A phenylalanine on a helix of the target, nucleoside diphosphate kinase, is the landmark of this site, and the CDR3 loop of the starting nanobody gathers around it. Charged target side chains line much of the surrounding surface. All structures and binding outcomes described here come from computation, and none has been measured.

Target sequence: MERTLVMIKPDGVERNLIGKIINIFEEKGLKVVAIKKLRLTKEQAKAFYIVHKDRPFYESLTDYISSGSVVAIVFEGENAIKKVREIMGATDPKDAEEGTIRKLFGLNKEKNTVHGSDSPESAKKEINFFFSESELIAAE

Starting nanobody sequence: EVQLVESGGGLVQAGGSLGLSCSASGLTFSEYEMGWYRQAPGKQREFVARISTYGSTNYADTVKGRFTISRDNAKNTVYLQMNSLKPEDTAVYYCSSDDRYLETYWGQGTLVTVSS

Predicted structure:
Amino acid sequence: MERTLVMIKPDGVERNLIGKIINIFEEKGLKVVAIKKLRLTKEQAKAFYIVHKDRPFYESLTDYISSGSVVAIVFEGENAIKKVREIMGATDPKDAEEGTIRKLFGLNKEKNTVHGSDSPESAKKEINFFFSESELIAAE
Amino acid sequence: EVQLVESGGGLVQAGGSLGLSCSASGLTFSEYEMGWYRQAPGKQREFVARISTYGSTNYADTVKGRFTISRDNAKNTVYLQMNSLKPEDTAVYYCSSDDRYLETYWGQGTLVTVSS
Repeated sequence: MERTLVMIKPDGVERNLIGKIINIFEEKGLKVVAIKKLRLTKEQAKAFYIVHKDRPFYESLTDYISSGSVVAIVFEGENAIKKVREIMGATDPKDAEEGTIRKLFGLNKEKNTVHGSDSPESAKKEINFFFSESELIAAE
Repeated sequence: EVQLVESGGGLVQAGGSLGLSCSASGLTFSEYEMGWYRQAPGKQREFVARISTYGSTNYADTVKGRFTISRDNAKNTVYLQMNSLKPEDTAVYYCSSDDRYLETYWGQGTLVTVSS
């Protein structure tokens, strides 16, 4: 069983989509292992997205992610990383596949509702960013 | 300037195979998720396949098992191998690049026609 991180972005939290998004993932066979609602500081957002530090959008992205509360969720399932990203849909909501989260709820490319880990390496790093080992063991 | 140039399109009989390629320039290719979309006349552009920076692939249900996406970071090129082609696969195929946040770039497309 593979684990991945999903983060519901401020636009999804503000619009009361937390429950709807979790339900979509659970209906597709993914199990919630851990869940946490928090507000990131700008510095925490910069640390989470450090892989993008040299990109022109880095300041805008980290301003946005720290602009409101987020919900971090660890999901578990067979091929969870790939499955979550399929359920999320394409980055731009207008190009997202029917039935995906971004097609249903995404507002635009920046406010596209959800983040999901894109590799096993990033999943491990992103999960550990939000959850301690003791929090993950207790949730088993 | 980012440029994506598709090649390999053409006319093929149903049941046949065709390989598409897309050369990218003006970007750090290894940092981009690459993909293929297609648009048939009178229809909306639809997702076909994408490949992450780590090589993980996703496919539309209508092409699973018949199409294979791959990438060669040394050549800044993404490929789409299309097997068991059907007339329904007739479309203009577009290469895309996505920085996983704000930037999405598109090629001009290559026409694939699958005859009965």

Residues are numbered sequentially along each chain, without an antibody numbering scheme. At the outset, the binder's Asp99, Tyr101 and Leu102 rest against that phenylalanine, target Phe57. Binder CDR2 lies by target Glu86, Asp118 and Ser119, while the framework residues Arg45 and Trp106 meet target Asp95. Each step makes one mutation in the working design, the best so far, and is judged against it.

Step 1 puts phenylalanine in place of Tyr101 in CDR3, and the modelled interface improves. The tyrosine lies against target Phe57, Leu61 and Glu110, and hydrogen bonds to the glutamate. Phenylalanine gives up Glu110, keeps Phe57 and Leu61, and adds target Tyr49 and His52. Without a hydroxyl that needs a polar partner, the ring seems free to settle into this largely aromatic and nonpolar cluster. Phe101 enters the working design.

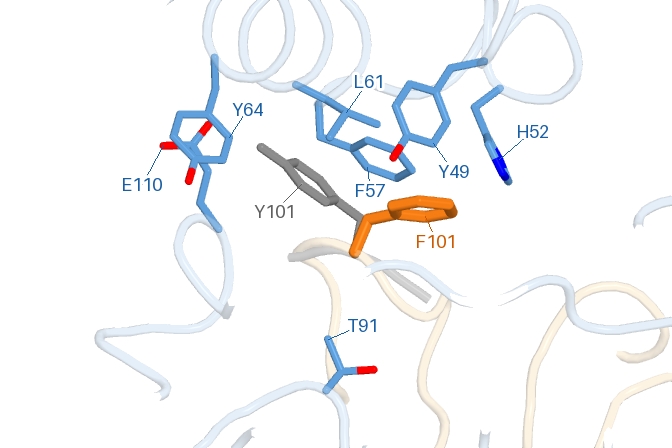
Phenylalanine in place of binder Tyr101 among target Tyr49, His52, Phe57, Leu61 and Glu110, with the old side chain in gray, the new one in orange and target residues in blue. Dashes in these pictures mark polar contacts in a single prediction; the text follows the consensus of the predictions, so the two can differ.

With isoleucine in place of Tyr101's near neighbor Thr104, step 2 improves the modelled interface. This CDR3 threonine hydrogen bonds to target Lys109, whereas isoleucine packs against both Lys109 and target Thr91. Elsewhere, binder Arg100 gains packing against target Asp118. Isoleucine keeps threonine's branch at the beta carbon but offers more nonpolar surface, which probably suits the threonine methyl group and lysine hydrocarbon stem on the target. The mutation is carried forward.

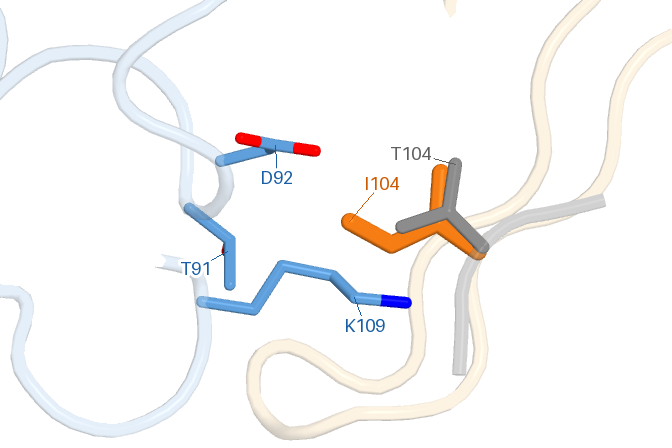
Isoleucine in place of binder Thr104, beside target Thr91, Asp92 and Lys109.

Step 3 tries glutamine in place of Ile104, and the modelled interface deteriorates sharply. Where isoleucine sits against target Thr91 and Lys109, glutamine only brushes target Asp92, Asp95 and Lys109. Binder Leu102 also loses its packing against Lys109. A flexible polar side chain might look suited to such charged neighbors, but it finds no steady hydrogen bond to make up for the lost packing. Ile104 stays.

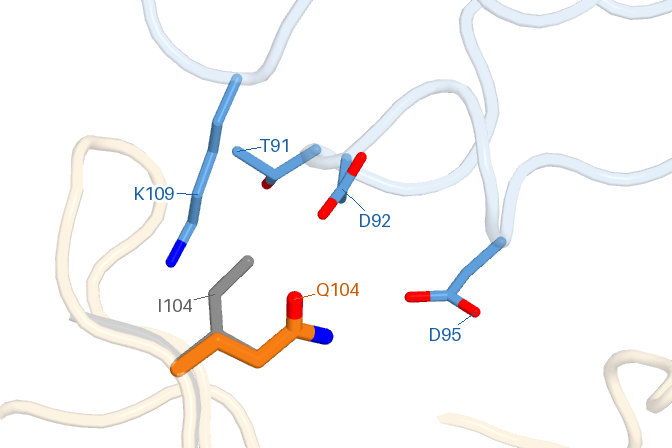
Glutamine in place of binder Ile104, with target Thr91, Asp92, Asp95 and Lys109.

In step 4, histidine in place of Arg100 in CDR3 causes a large deterioration of the modelled interface. The arginine forms a salt bridge with target Asp118 and packs against both that residue and target Arg85, despite sharing the latter's charge. With histidine, the nanobody has no reliably predicted position on the target, so its new contacts cannot be read. Histidine is shorter and mostly neutral, which makes loss of the salt bridge a likely cause. The working design keeps arginine.

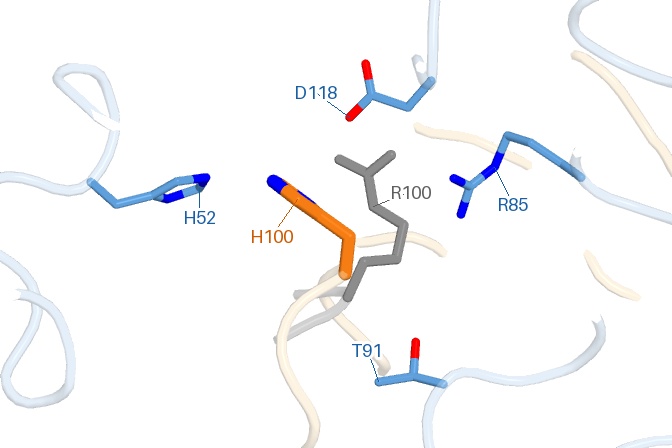
Histidine in place of binder Arg100, overlaid on the working design's pose near target His52, Arg85, Thr91 and Asp118.

Step 5 introduces tyrosine in place of Arg100, and the modelled interface deteriorates severely. The binding arrangement again becomes uncertain. Tyrosine is large and can donate a hydrogen bond, but it has no positive charge to offer target Asp118. Both replacements would remove the like-charge pairing with target Arg85, so that repulsion appears to be a price worth paying for arginine's reach and charge. The mutation is set aside.

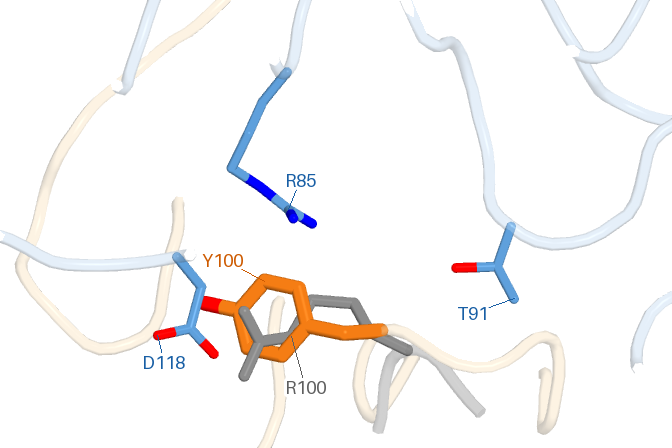
Tyrosine in place of binder Arg100, overlaid on the working design's pose near target Arg85, Thr91 and Asp118.

Aspartate in place of Leu102, at step 6, makes the modelled interface deteriorate greatly. This CDR3 leucine nestles against target Phe57, Lys109 and Glu110, and its backbone hydrogen bonds to Lys109. The variant yields no dependable placement. Although aspartate could in principle pair with the lysine, it would strip nonpolar cover from Phe57 and bring a negative charge close to Glu110, and either could explain the result. Leu102 is retained.

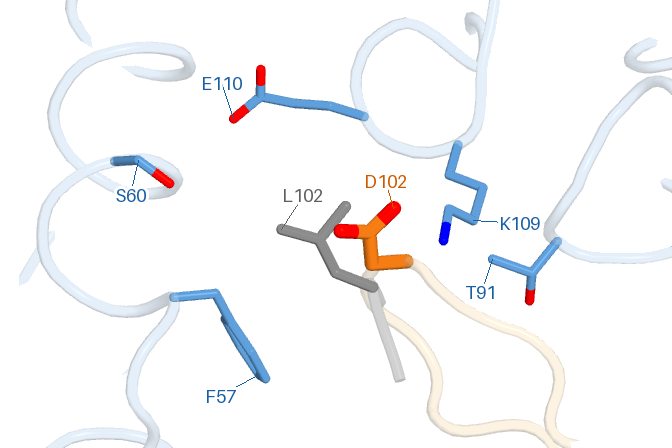
Aspartate in place of binder Leu102, overlaid on the working design's pose near target Phe57, Lys109 and Glu110.

Step 7 sets leucine in place of Glu31 in CDR1, and the modelled interface deteriorates. Neither side chain makes a lasting contact with the target, so the contacts do not explain the change. An indirect effect on loop shape or overall charge is possible. Glu31 remains in the working design.

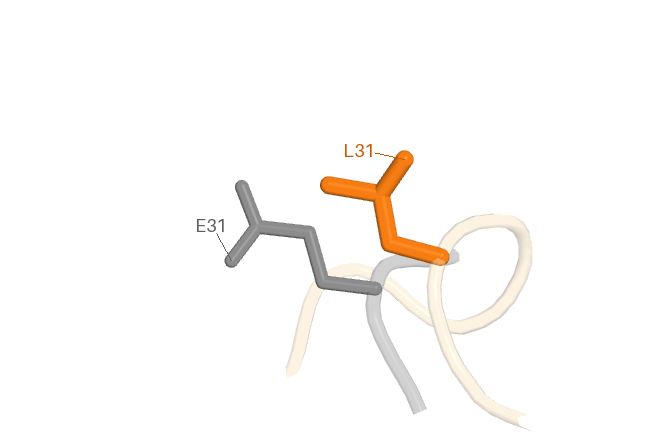
Leucine in place of binder Glu31, with no target residue close enough to be drawn.

At step 8, with aspartate in place of Tyr54 in CDR2, the modelled interface deteriorates markedly. The tyrosine lies across target Asp118, Ser119 and Pro120, whereas the variant cannot be placed with confidence. Aromatic rings pack well against proline, and aspartate probably lacks the breadth to cover this stretch. Its charge may also clash with Asp118. Tyrosine is kept.

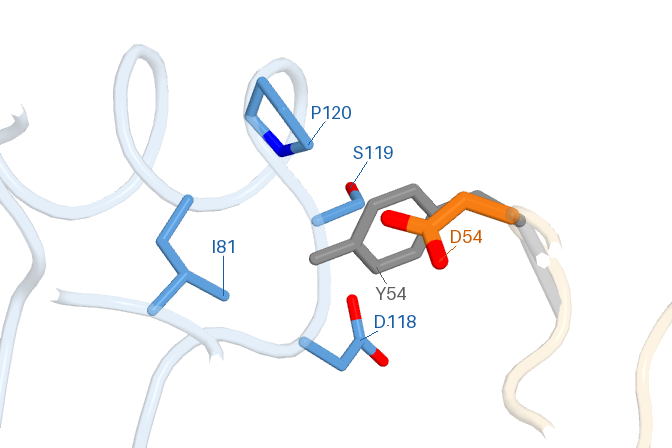
Aspartate in place of binder Tyr54, overlaid on the working design's pose near target Ile81, Asp118, Ser119 and Pro120.

Step 9 brings serine in place of Asn58 in CDR2, and the modelled interface improves. Both residues hydrogen bond to target Glu86 and pack against it. The only other change is that binder Tyr54 no longer packs against target Asp118, so the contacts offer no clear reason for the gain. Perhaps the small hydroxyl serves the glutamate with less crowding than an amide does. Ser58 joins Phe101 and Ile104 in the working design.

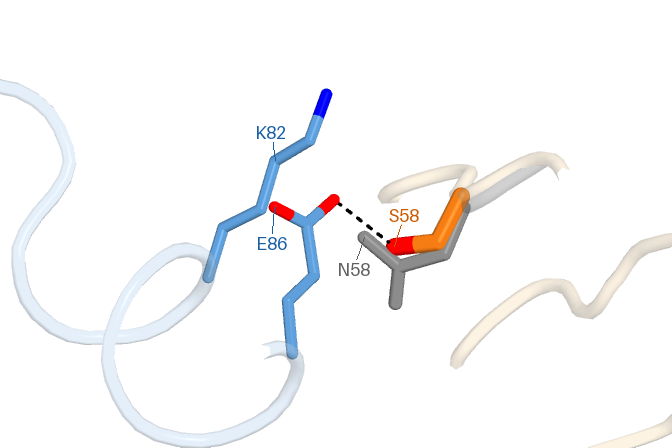
Serine in place of binder Asn58, beside target Lys82 and Glu86.

When step 10 puts histidine in place of Tyr54, the modelled interface deteriorates substantially. Tyrosine now covers target Ser119 and Pro120, but histidine holds only Ser119. Binder Arg100 gains a hydrogen bond to the backbone of target Gly116, which evidently does not compensate. The smaller, more polar ring loses the proline, suggesting that size and packing surface matter here beyond aromatic character alone. The working design is unchanged.

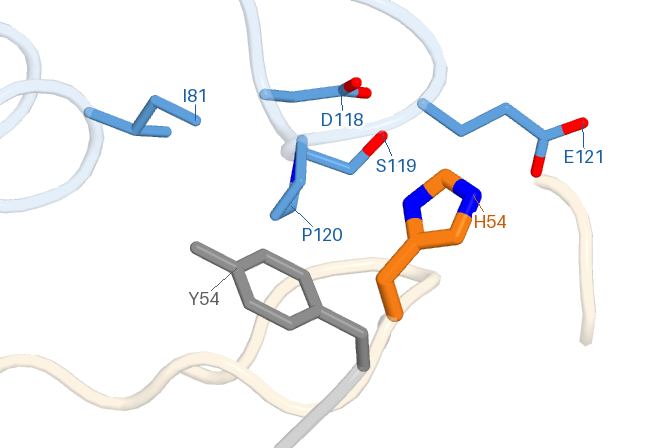
Histidine in place of binder Tyr54, with target Asp118, Ser119, Pro120 and Glu121.

Proline in place of Ser58 is the mutation in step 11, and the modelled interface deteriorates steeply. Serine's hydrogen bond and packing with target Glu86 give way to a glancing contact with target Glu97. Binder Ser56 takes over at Glu86, and binder Tyr37 gains a hydrogen bond to the backbone of target Asp95. However, binder Tyr32 loses its hydrogen bond to target Arg55, as does the backbone of binder Thr57 to target Lys82. Unlike asparagine and serine, proline cannot donate a hydrogen bond, and its rigid backbone may explain why the disturbance spreads so far. Ser58 stays.

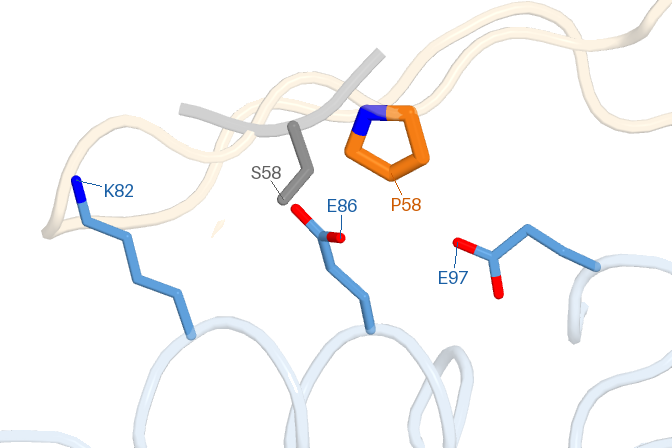
Proline in place of binder Ser58, with target Lys82, Glu86 and Glu97.

Step 12 tests leucine in place of Ile104, and the deterioration of the modelled interface is large. In the working design, isoleucine now packs against target Thr91, Asp92 and Lys109. Leucine retains only Lys109, and a new salt bridge from binder Glu31 to target Arg55 fails to offset the loss. The two side chains are isomers, so being nonpolar is not enough. Branching close to the backbone, which isoleucine and threonine have and leucine and glutamine lack, seems to provide the fit. Isoleucine is retained.

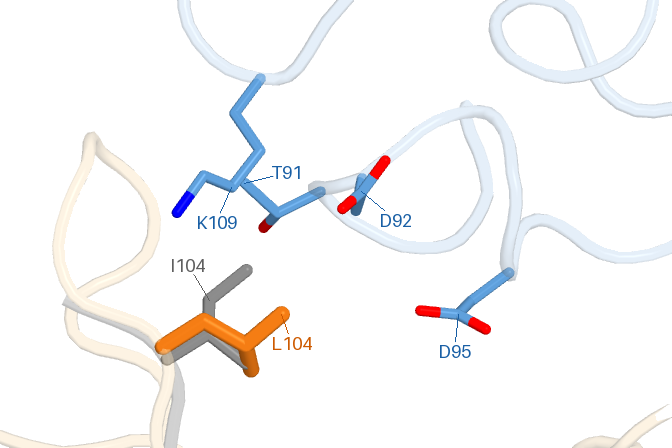
Leucine in place of binder Ile104, beside target Thr91, Asp92, Asp95 and Lys109.

With asparagine in place of Tyr54 in step 13, the modelled interface deteriorates heavily. The tyrosine's packing over target Ser119 and Pro120 has no readable counterpart, because the variant's placement is uncertain. Asparagine is a neutral analogue of aspartate, so charge repulsion is unlikely to be the whole explanation for step 8. What aspartate, histidine and asparagine all lack is tyrosine's broad ring. The mutation is not carried forward.

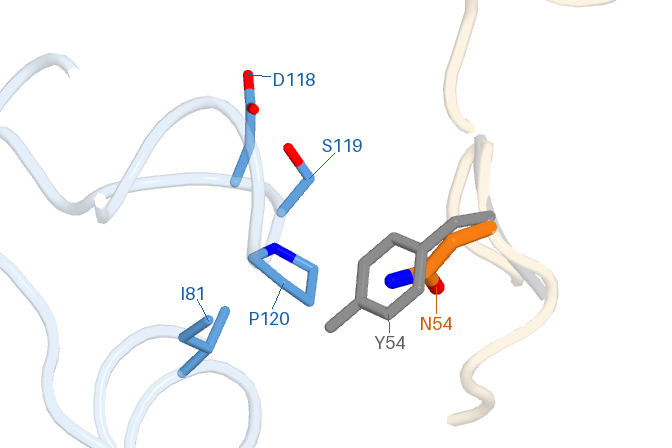
Asparagine in place of binder Tyr54, overlaid on the working design's pose near target Asp118, Ser119 and Pro120.

Step 14 returns to glutamine in place of Ile104, now alongside Ser58, and the modelled interface deteriorates sharply. Isoleucine's packing with target Thr91, Asp92 and Lys109 is reduced to faint contact with target Asp92, Asp95 and Lys109. The agreement with step 3 suggests a local misfit that the CDR2 mutation does not relieve. Ile104 stays.

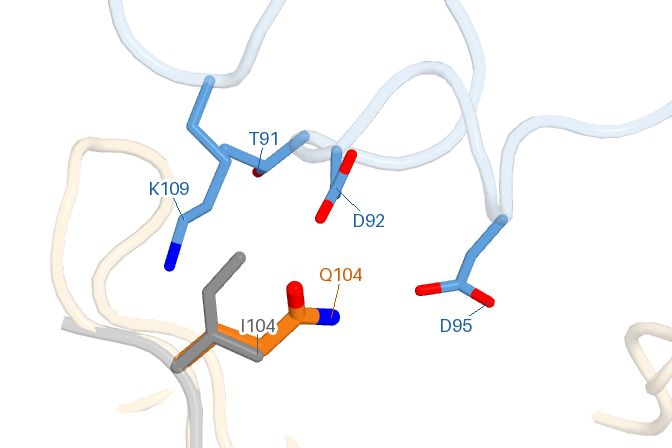
Glutamine in place of binder Ile104 in the Ser58 design, with target Thr91, Asp92, Asp95 and Lys109.

Tyrosine in place of Arg100 is revisited in step 15, also with Ser58 present, and the modelled interface deteriorates severely. As in step 5, removing the arginine that lies against target Arg85 and pairs with target Asp118 leaves no trustworthy binding arrangement. This supports the inference that the salt bridge helps locate CDR3. Arginine is kept.

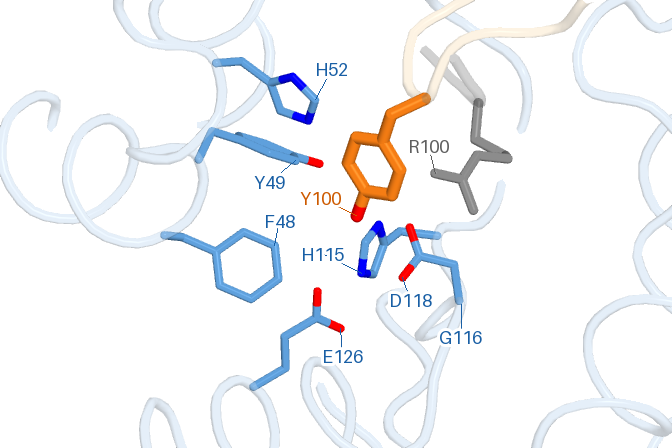
Tyrosine in place of binder Arg100, overlaid on the working design's pose with target Tyr49, His52, His115, Gly116 and Asp118.

Step 16 puts asparagine in place of Asp98 in CDR3, and the modelled interface deteriorates greatly. Aspartate hydrogen bonds to target Thr91, while the variant has no well-defined position on the target. The two side chains are nearly the same size, but the amide removes the charge and turns one acceptor into a donor. The carboxylate may be needed for the bond to Thr91 or for holding the loop's shape, and the contacts cannot distinguish these possibilities. Asp98 remains.

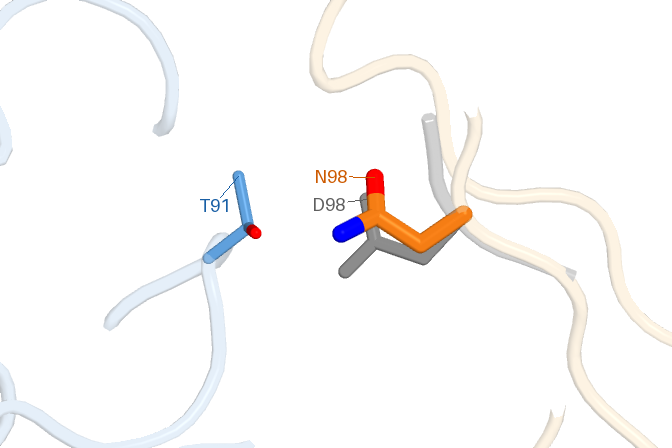
Asparagine in place of binder Asp98, overlaid on the working design's pose beside target Thr91.

The best design overall is the one reached at step 9, with serine in place of Asn58, phenylalanine in place of Tyr101 and isoleucine in place of Thr104. Its modelled interface is confidently placed and greatly improved over the start.

Final nanobody sequence: EVQLVESGGGLVQAGGSLGLSCSASGLTFSEYEMGWYRQAPGKQREFVARISTYGSTSYADTVKGRFTISRDNAKNTVYLQMNSLKPEDTAVYYCSSDDRFLEIYWGQGTLVTVSS

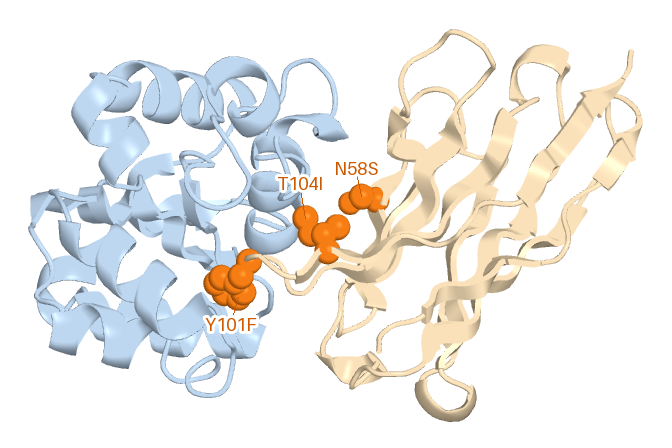
The whole final complex, with the target in pale blue, the binder in pale orange and the side chains that differ from the start as orange spheres.

For this target, the predictions favor a CDR3 that combines closely fitted nonpolar side chains with specific charges. They prefer phenylalanine at binder position 101, among target Tyr49, His52, Phe57 and Leu61, and leucine at 102, against target Phe57, Lys109 and Glu110. At 104 they prefer the nonpolar, beta-branched isoleucine, against target Thr91, Asp92 and Lys109. The favored charges are binder Arg100, paired with target Asp118, and binder Asp98, bonded to target Thr91. In CDR2, the predictions favor a broad aromatic ring at 54, over target Ser119 and Pro120, and a small hydrogen bond donor at 58, facing target Glu86. The salt bridges from binder Asp99 to target Arg55 and from binder Arg45 to target Asp95 persist, although neither is tested by mutation.

The predictions disfavor histidine or tyrosine at binder position 100, aspartate at 102, glutamine or leucine at 104, smaller polar residues at 54, proline at 58 and, less strongly, leucine at 31. Even conservative exchanges, such as asparagine in place of Asp98, can carry a large predicted cost at this site.